Our target is a phage tail assembly protein from Burkholderiaceae, possibly just one domain of it: MNQPDEKTIPLRKPVKLGSGESEVVYDKLPLREPTAGELDKATSTGGSNIGIGITLIHLVSGLPKSAVEKLSQRDFAEANEYLAGFTDDGPTASAT

Our starting binder is this 112-residue nanobody: EVQLVESGGGLVQAGGSLRLSCVASGITFPLESMAWYRQPPGNERDWVATILDDVTNYADSVKGRFTVSRDNAKNTLYLQMNSLEPEDTATYYCWDDDNEIWGQGTLVTVSS

The predicted pose of the binder on its target:
């Protein structure tokens, strides 16, 4: 099995949302295989390919959309690489 | 300054219903993206529902039981919670993705 059903990515740069005593820190990104309905909702919202990816990660992780927008480029790329693995019959996303 | 104030929490019997409100001030409605989260005692803050440009999305655990909506004229986000179970016990928080601010939370306790 080259593609796990779930993957929790530890964030290289944790995301902090809110301020003071209300601050919430996200230091990991729990991902799973999206449903067809989640893919449909993410693509139907429109926007750029990056924006579609942000919405999909929000739906499958539960992190706030604004937290996903603050992911480092490396963490965002790792998340998208994992999610891309569900549309590939062969080895991991690096084989595409 | 932007503020979000939740209300409508309380003690309810399993199978009951509650409607939460989140009133926004210091901003011009509509907002692009708002959400409800909940934090059960001793646990992480979990996603419940999001309204993004009037498109609603729900966590699997609440789908079919909870409905998020908003009234732009009143600057208010709502969460209608039906068929409540003890596992729904948590502090419920309103989140504004556009201004990146949490509300102070409203406690919901569901007794068996």
């Amino acid at each position: 099995m080259n593609q796990p059903d779930e993957k929790t990515i530890p964030l290289r740069k944790p995301v902090k949302l809110g301020s003071g005593e209300s601050e919430v820190v996200y230091d990991k990104l729990p991902l799973r295989e999206p449903t067809a309905g989640e893919l449909d909702k993410a693509t139907s919202t429109g926007g750029s390919n990056i924006g579609i990816g942000i919405t999909l990660i929000h739906l499958v992780s539960g992190l706030p959309k604004s937290a996903v927008e603050k992911l480092s480029q490396r963490d965002f790329a790792e998340a998208n690489e994992y999610l891309a693995g569900f549309t590939d019959d062969g080895p991991t996303a690096s084989a595409t | 300054e932007v503020q979000l104030v939740e209300s409508g929490g309380g003690l309810v019997q399993a199978g009951g219903s509650l409607r939460l409100s989140c009133v926004a001030s210091g901003i011009t409605f509509p907002l692009e993206s708002m959400a409800w989260y909940r934090q059960p005692p001793g646990n992480e803050r979990d996603w419940v529902a999001t309204i993004l440009d009037d498109v609603t999305n729900y966590a699997d655990s609440v789908k079919g039981r909870f409905t998020v909506s908003r009234d732009n004229a009143k600057n208010t986000l709502y969460l209608q919670m039906n068929s409540l179970e003890p596992e729904d016990t948590a502090t419920y928080y309103c989140w504004d993705d556009d201004n990146e601010i949490w509300g102070q939370g409203t406690l919901v306790t569901v007794s068996s």

Numbering runs sequentially along each chain, not by an antibody scheme. Every structure and binding effect here comes from computation, not from measurement at the bench.

The site is rich in lysines: the target's helices present K41, K65 and K70, along with H58, L59 and S66. Its strands add L17, V24 and K28, and a loop adds G62 and P64. The nanobody meets this surface with CDR2, CDR3 and several framework residues. In each round we mutate the best binder so far, which we call the parent.

## Round 1: D97N/E100G

We begin in CDR3, where D97 hydrogen-bonds to the backbone of target K65 and S66, and E100 forms a salt bridge with target K70. Seemingly, D97N/E100G has far lower predicted affinity than the parent. No reliable pose emerges, perhaps because two negative charges vanish beside the lysines.

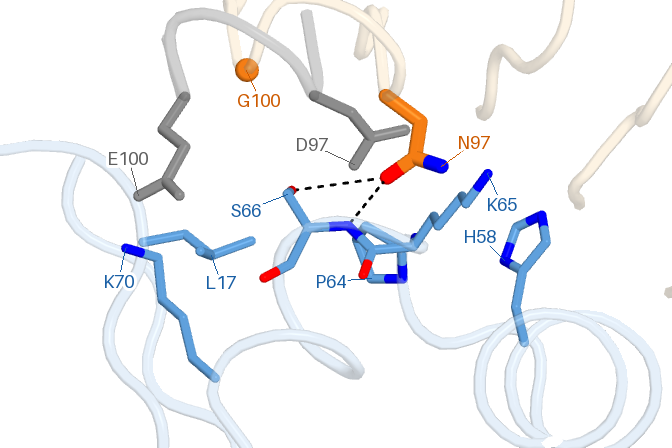
D97N/E100G near target K65, S66 and K70, with old side chains gray, new ones orange and target residues blue. In every panel, a dashed line is a polar contact in that particular model; the description keeps to bonds found in a majority of the models.

## Round 2: L52I/D97G

L52, in CDR2, rests against target T45 and K65, while D97 holds the target backbone. When L52I/D97G enters the parent, predicted binding declines sharply. The binder's placement becomes uncertain. Glycine has no side chain to accept hydrogen bonds, though isoleucine may also contribute.

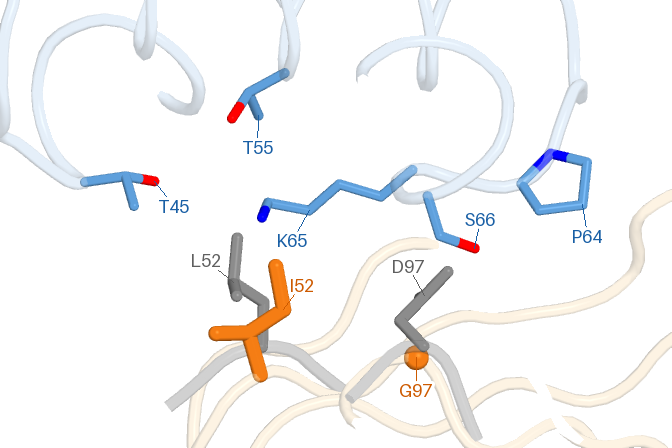
L52I/D97G overlaid on the parent's pose, near target T45, K65 and S66.

## Round 3: T56P/E100W

The backbone of CDR2's T56 hydrogen-bonds to target K41, and E100 pairs with target K70. Given T56P/E100W, we would expect greatly diminished binding. There is no dependable complex to inspect, but proline may constrain the loop, and tryptophan cannot form a salt bridge.

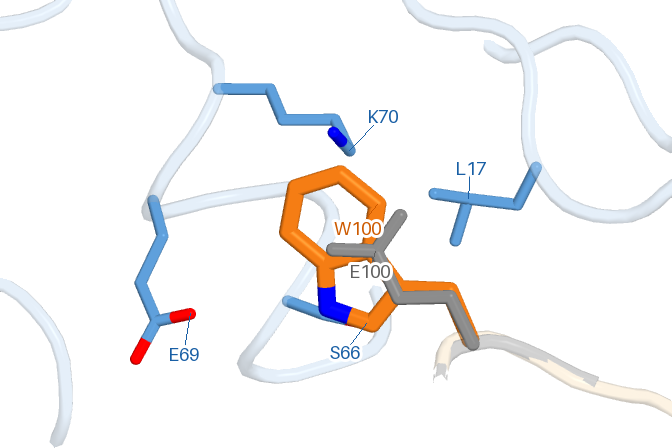
E100W overlaid on the parent's pose, near target S66 and K70.

## Round 4: S33I/N57D

S33, in CDR1, grazes target K65; N57, in CDR2, hydrogen-bonds to target K41 and touches L59. S33I/N57D is predicted to be affinity-lowering. I33 packs against K65 and D57 gains a salt bridge to K41, but it also sits near target E38. That repulsion, with contacts lost by binder W47, L52 and W95, may outweigh the gains.

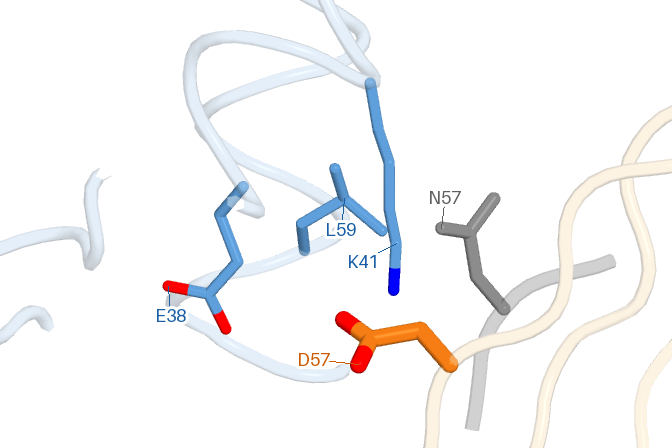
N57D beside target E38, K41 and L59.

## Round 5: D97G/E100R

D97G/E100R replaces the acids facing target K65, S66 and K70. The computed outcome, compared with the parent, is a heavy loss. No convincing pose remains, plausibly because D97's hydrogen bonds are gone and arginine brings positive charge toward K70.

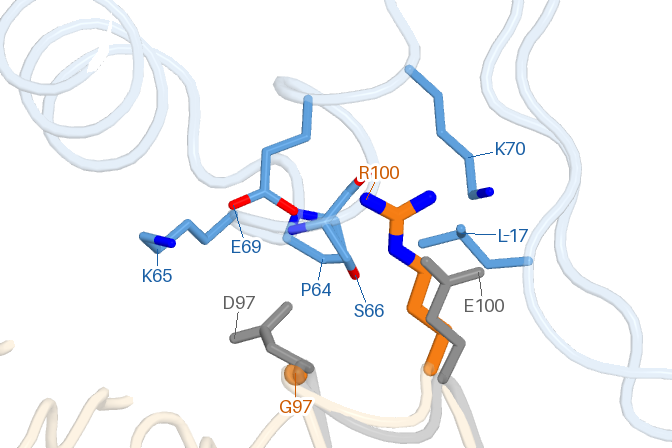
D97G/E100R overlaid on the parent's pose, near target K65, S66 and K70.

## Round 6: L52M/T56I

L52 lies against target T45 and K65, and T56 bonds through its backbone to target K41. Put L52M/T56I on the binder, and predicted affinity increases, giving us a new parent. M52 keeps K65 and trades T45 for target T55, while I56 only brushes K41. Flexible methionine may fit this patch better, although we cannot separate the two mutations.

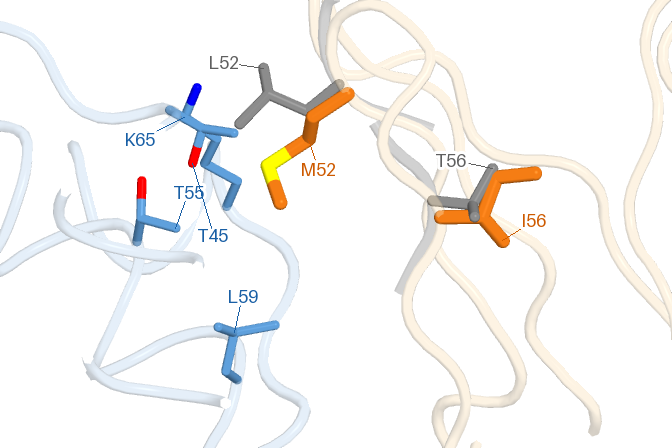
L52M/T56I with target T45, T55 and K65.

## Round 7: T50D/M52E

T50, in CDR2, both hydrogen-bonds to and packs against target H58; M52 touches target T55 and K65. The modelled affinity of T50D/M52E is lower than the parent's. D50 keeps the hydrogen bond and E52 forms a salt bridge with K65, but both lose their packing. Apparently the new charge pair does not repay that loss.

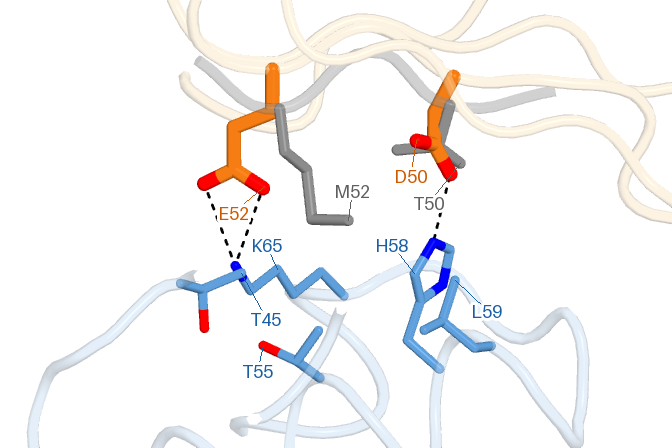
T50D/M52E with target T55, H58 and K65.

## Round 8: S33T/N57Q

S33 skims target K65, while N57 contacts target K41 and L59. With S33T/N57Q introduced, predicted binding improves, and we carry both forward. T33 still hardly reaches K65, and Q57 keeps L59 but lets go of K41. Binder W95 loses a hydrogen bond to target S66, and D97 now lies near target E69, a like charge. These contacts do not explain the gain.

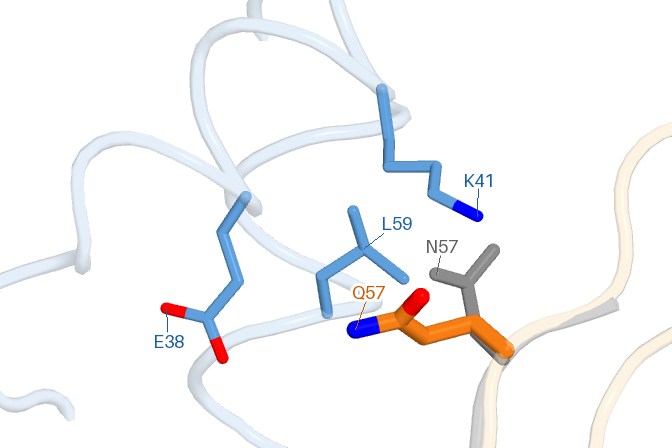
N57Q beside target E38, K41 and L59.

## Round 9: D97E/N99D

D97 grips target K65 and S66; its CDR3 neighbor N99 has no steady partner. Given D97E/N99D, expected binding is much weaker, and the pose is unresolved. Glutamate keeps the charge but adds a carbon, so reach may matter, though the extra acid at 99 could also hurt.

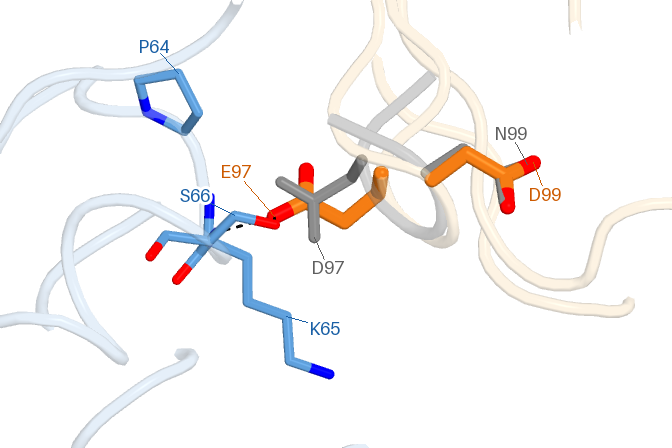
D97E/N99D near target P64, K65 and S66.

## Round 10: V55D/Q57N

In CDR2, V55 leans on target K41 and T45, and Q57 on target L59. V55D/Q57N is predicted to be affinity-enhancing and becomes the parent. D55 forms a salt bridge with K41, while the restored N57 packs against K41 and L59. The charge pair is a likely reason, but either mutation may help.

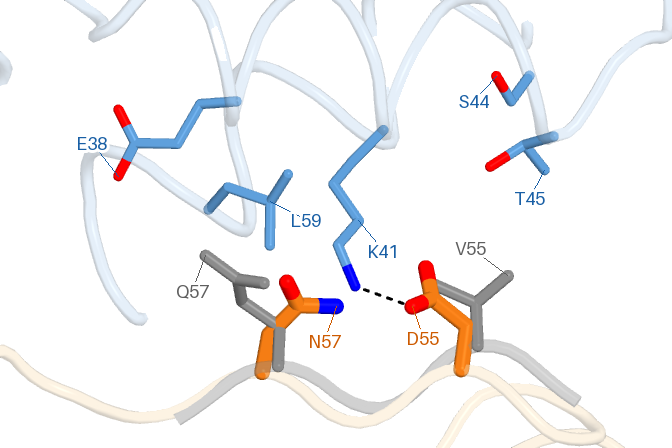
V55D/Q57N with target K41, T45 and L59.

## Round 11: N57D/D97V

N57D/D97V changes the asparagine against target K41 and L59 and the aspartate against target K65 and S66. The predicted outcome is a large loss, with no trustworthy pose. Valine's side chain cannot hydrogen-bond, and D57 may again approach target E38.

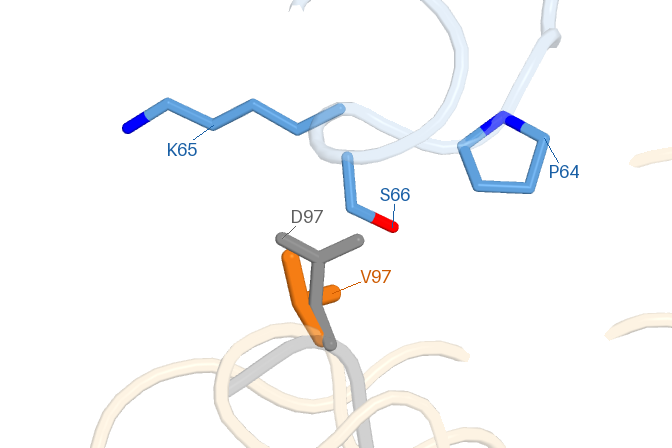
D97V overlaid on the parent's pose, near target P64, K65 and S66.

## Round 12: I56L/D97Y

I56 makes only glancing contact with target K41, whereas D97 sits close against target K65 and S66. Make I56L/D97Y, and computed affinity drops far below the parent's. The binder finds no clear position; tyrosine may be too bulky to stand in for aspartate.

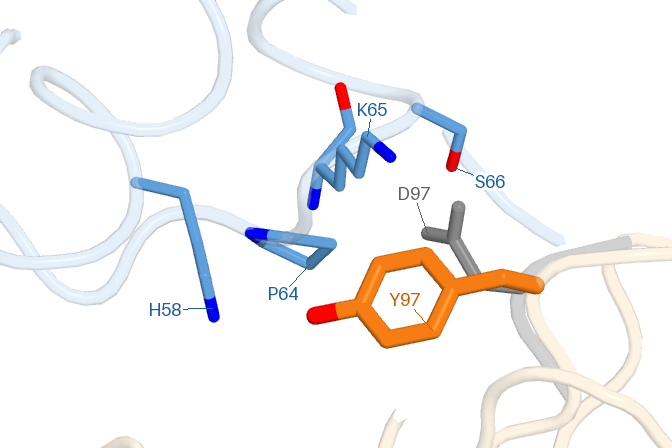
D97Y overlaid on the parent's pose, near target H58, K65 and S66.

## Round 13: N57K/E100H

N57 lies against target K41 and L59, and E100 bridges to target K70. Predicted affinity for N57K/E100H is far lower than the parent's. Without a reliable pose, we can only infer that lysine repels K41 and that histidine forfeits the salt bridge.

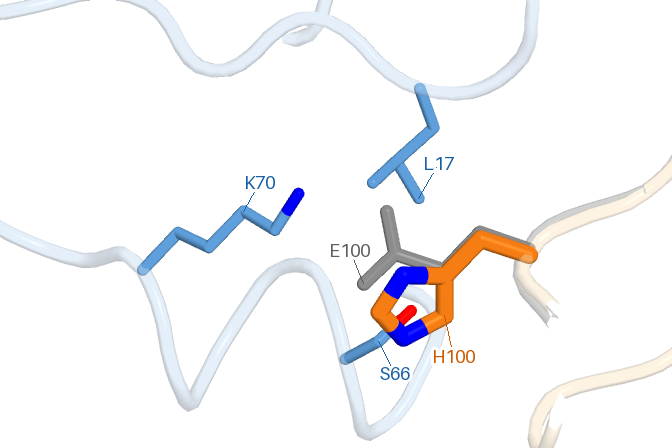
E100H overlaid on the parent's pose, near target L17, S66 and K70.

## Round 14: D55F/I56T

D55 pairs with target K41, which I56 scarcely touches. When D55F/I56T is introduced, modelled binding declines steeply. F55 packs against target T45 instead, T56 stays peripheral, and binder N57 also loses K41. Releasing that lysine is probably the main cost.

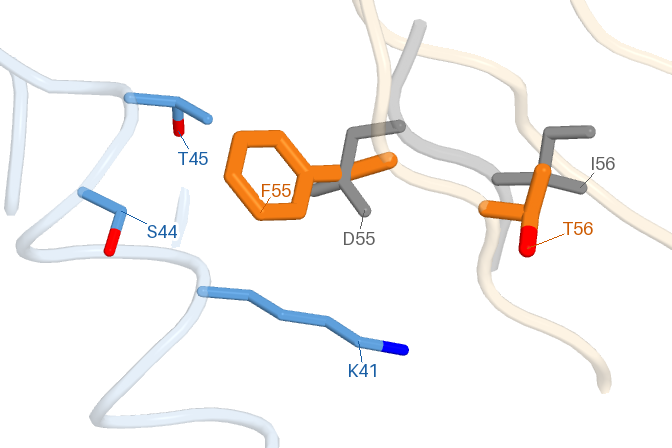
D55F/I56T with target K41, S44 and T45.

## Round 15: T50N/E100T

T50 engages target H58, and E100 engages target S66 and K70. Given T50N/E100T, we would expect much poorer binding. N50 keeps the hydrogen bond, but neither it nor binder W47 packs against H58. T100 merely grazes target G18 and S66. The lost packing and lost salt bridge may both count.

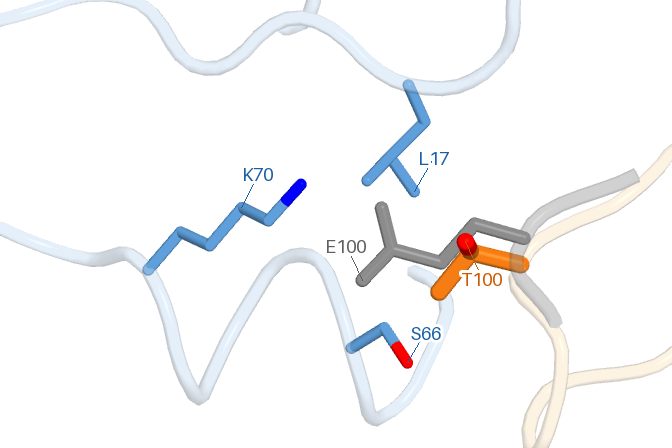
E100T near target L17, S66 and K70.

## Round 16: T50R/D55L

T50 bonds to target H58, and D55 to target K41. T50R/D55L is computed to be strongly affinity-lowering, leaving no credible complex. Arginine may crowd H58, and leucine offers K41 no opposite charge.

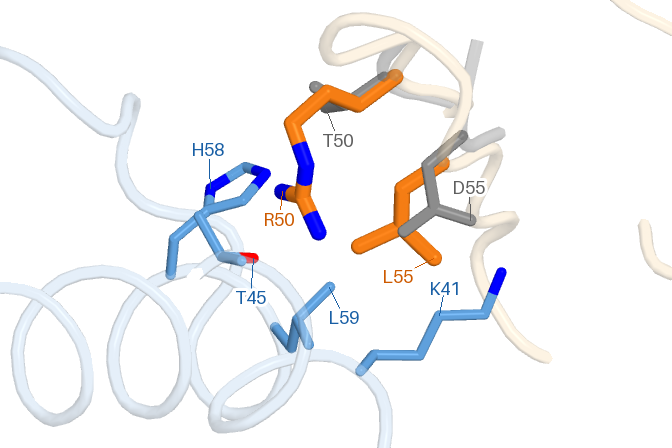
T50R/D55L overlaid on the parent's pose, near target K41 and H58.

## Round 17: N57D/D97I

N57D/D97I revisits the contacts with target K41, L59, K65 and S66. Against the parent, the predicted outcome is a major loss, and the pose is uncertain. Isoleucine, like valine, would leave the target's backbone amides without their partner, and D57 may add repulsion.

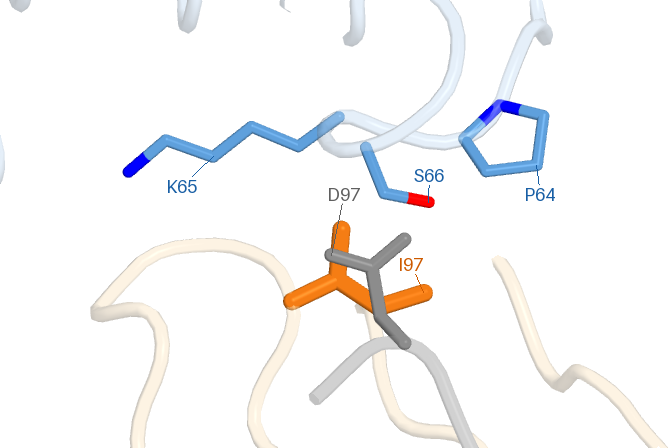
D97I beside target P64, K65 and S66.

## Round 18: D55R/D97T

D55 pairs with target K41, and D97 bonds to target K65 and S66. With D55R/D97T on the binder, predicted affinity decreases greatly, and no settled pose appears. Arginine probably repels K41, while threonine lacks aspartate's charge and reach.

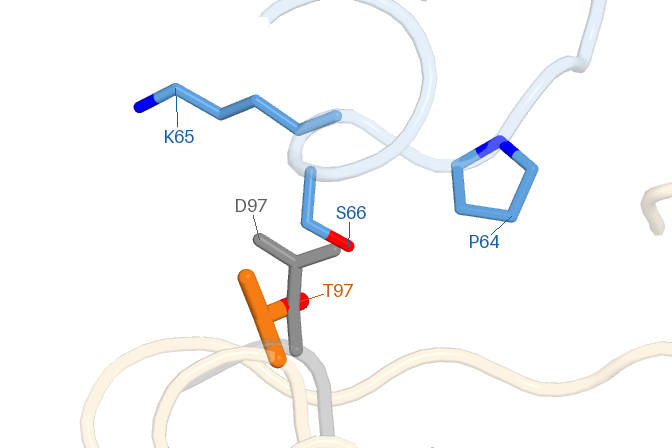
D97T overlaid on the parent's pose, near target P64, K65 and S66.

## What this target wants

Our best design comes from round 10. It carries S33T/L52M/V55D/T56I and is predicted to bind far better than the start: EVQLVESGGGLVQAGGSLRLSCVASGITFPLETMAWYRQPPGNERDWVATIMDDDINYADSVKGRFTVSRDNAKNTLYLQMNSLEPEDTATYYCWDDDNEIWGQGTLVTVSS

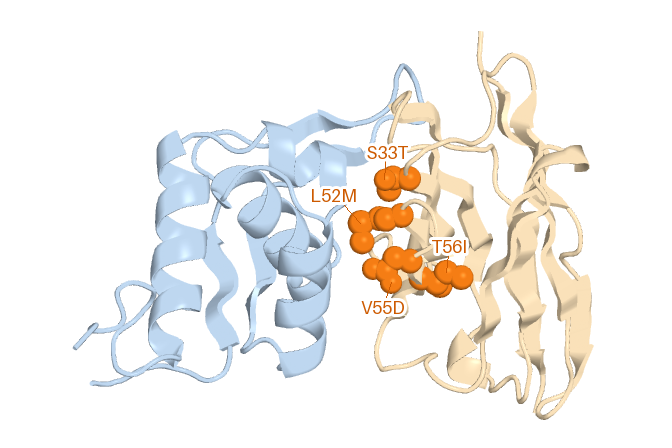
The final complex, with the target pale blue, the binder pale orange and side chains that differ from the start as orange spheres.

The predictions favor three well-placed acids on the binder: D55 for target K41, E100 for target K70, and D97 for the backbone of target K65 and S66. Every variant replacing one of them fares far worse, although mutations always come in pairs, so no single effect is isolated.

They also favor compact, polar T50 against target H58, flexible, nonpolar M52 against target T55, and a neutral amide at binder position 57 against target L59. Framework residues Y37, W47 and W102, with W95 in CDR3, supply aromatic packing, while binder E44 pairs with target K28 and binder R45 rests on target V24. None of those is tested by mutation.

The predictions argue against swapping the three acids for hydrophobic or positive side chains, and against adding acids indiscriminately: variants with new ones at binder positions 50, 52, 57 or 99 all fall behind. On this lysine-rich surface, negative charge seems to pay only where it reaches a partner without sacrificing the packing around it.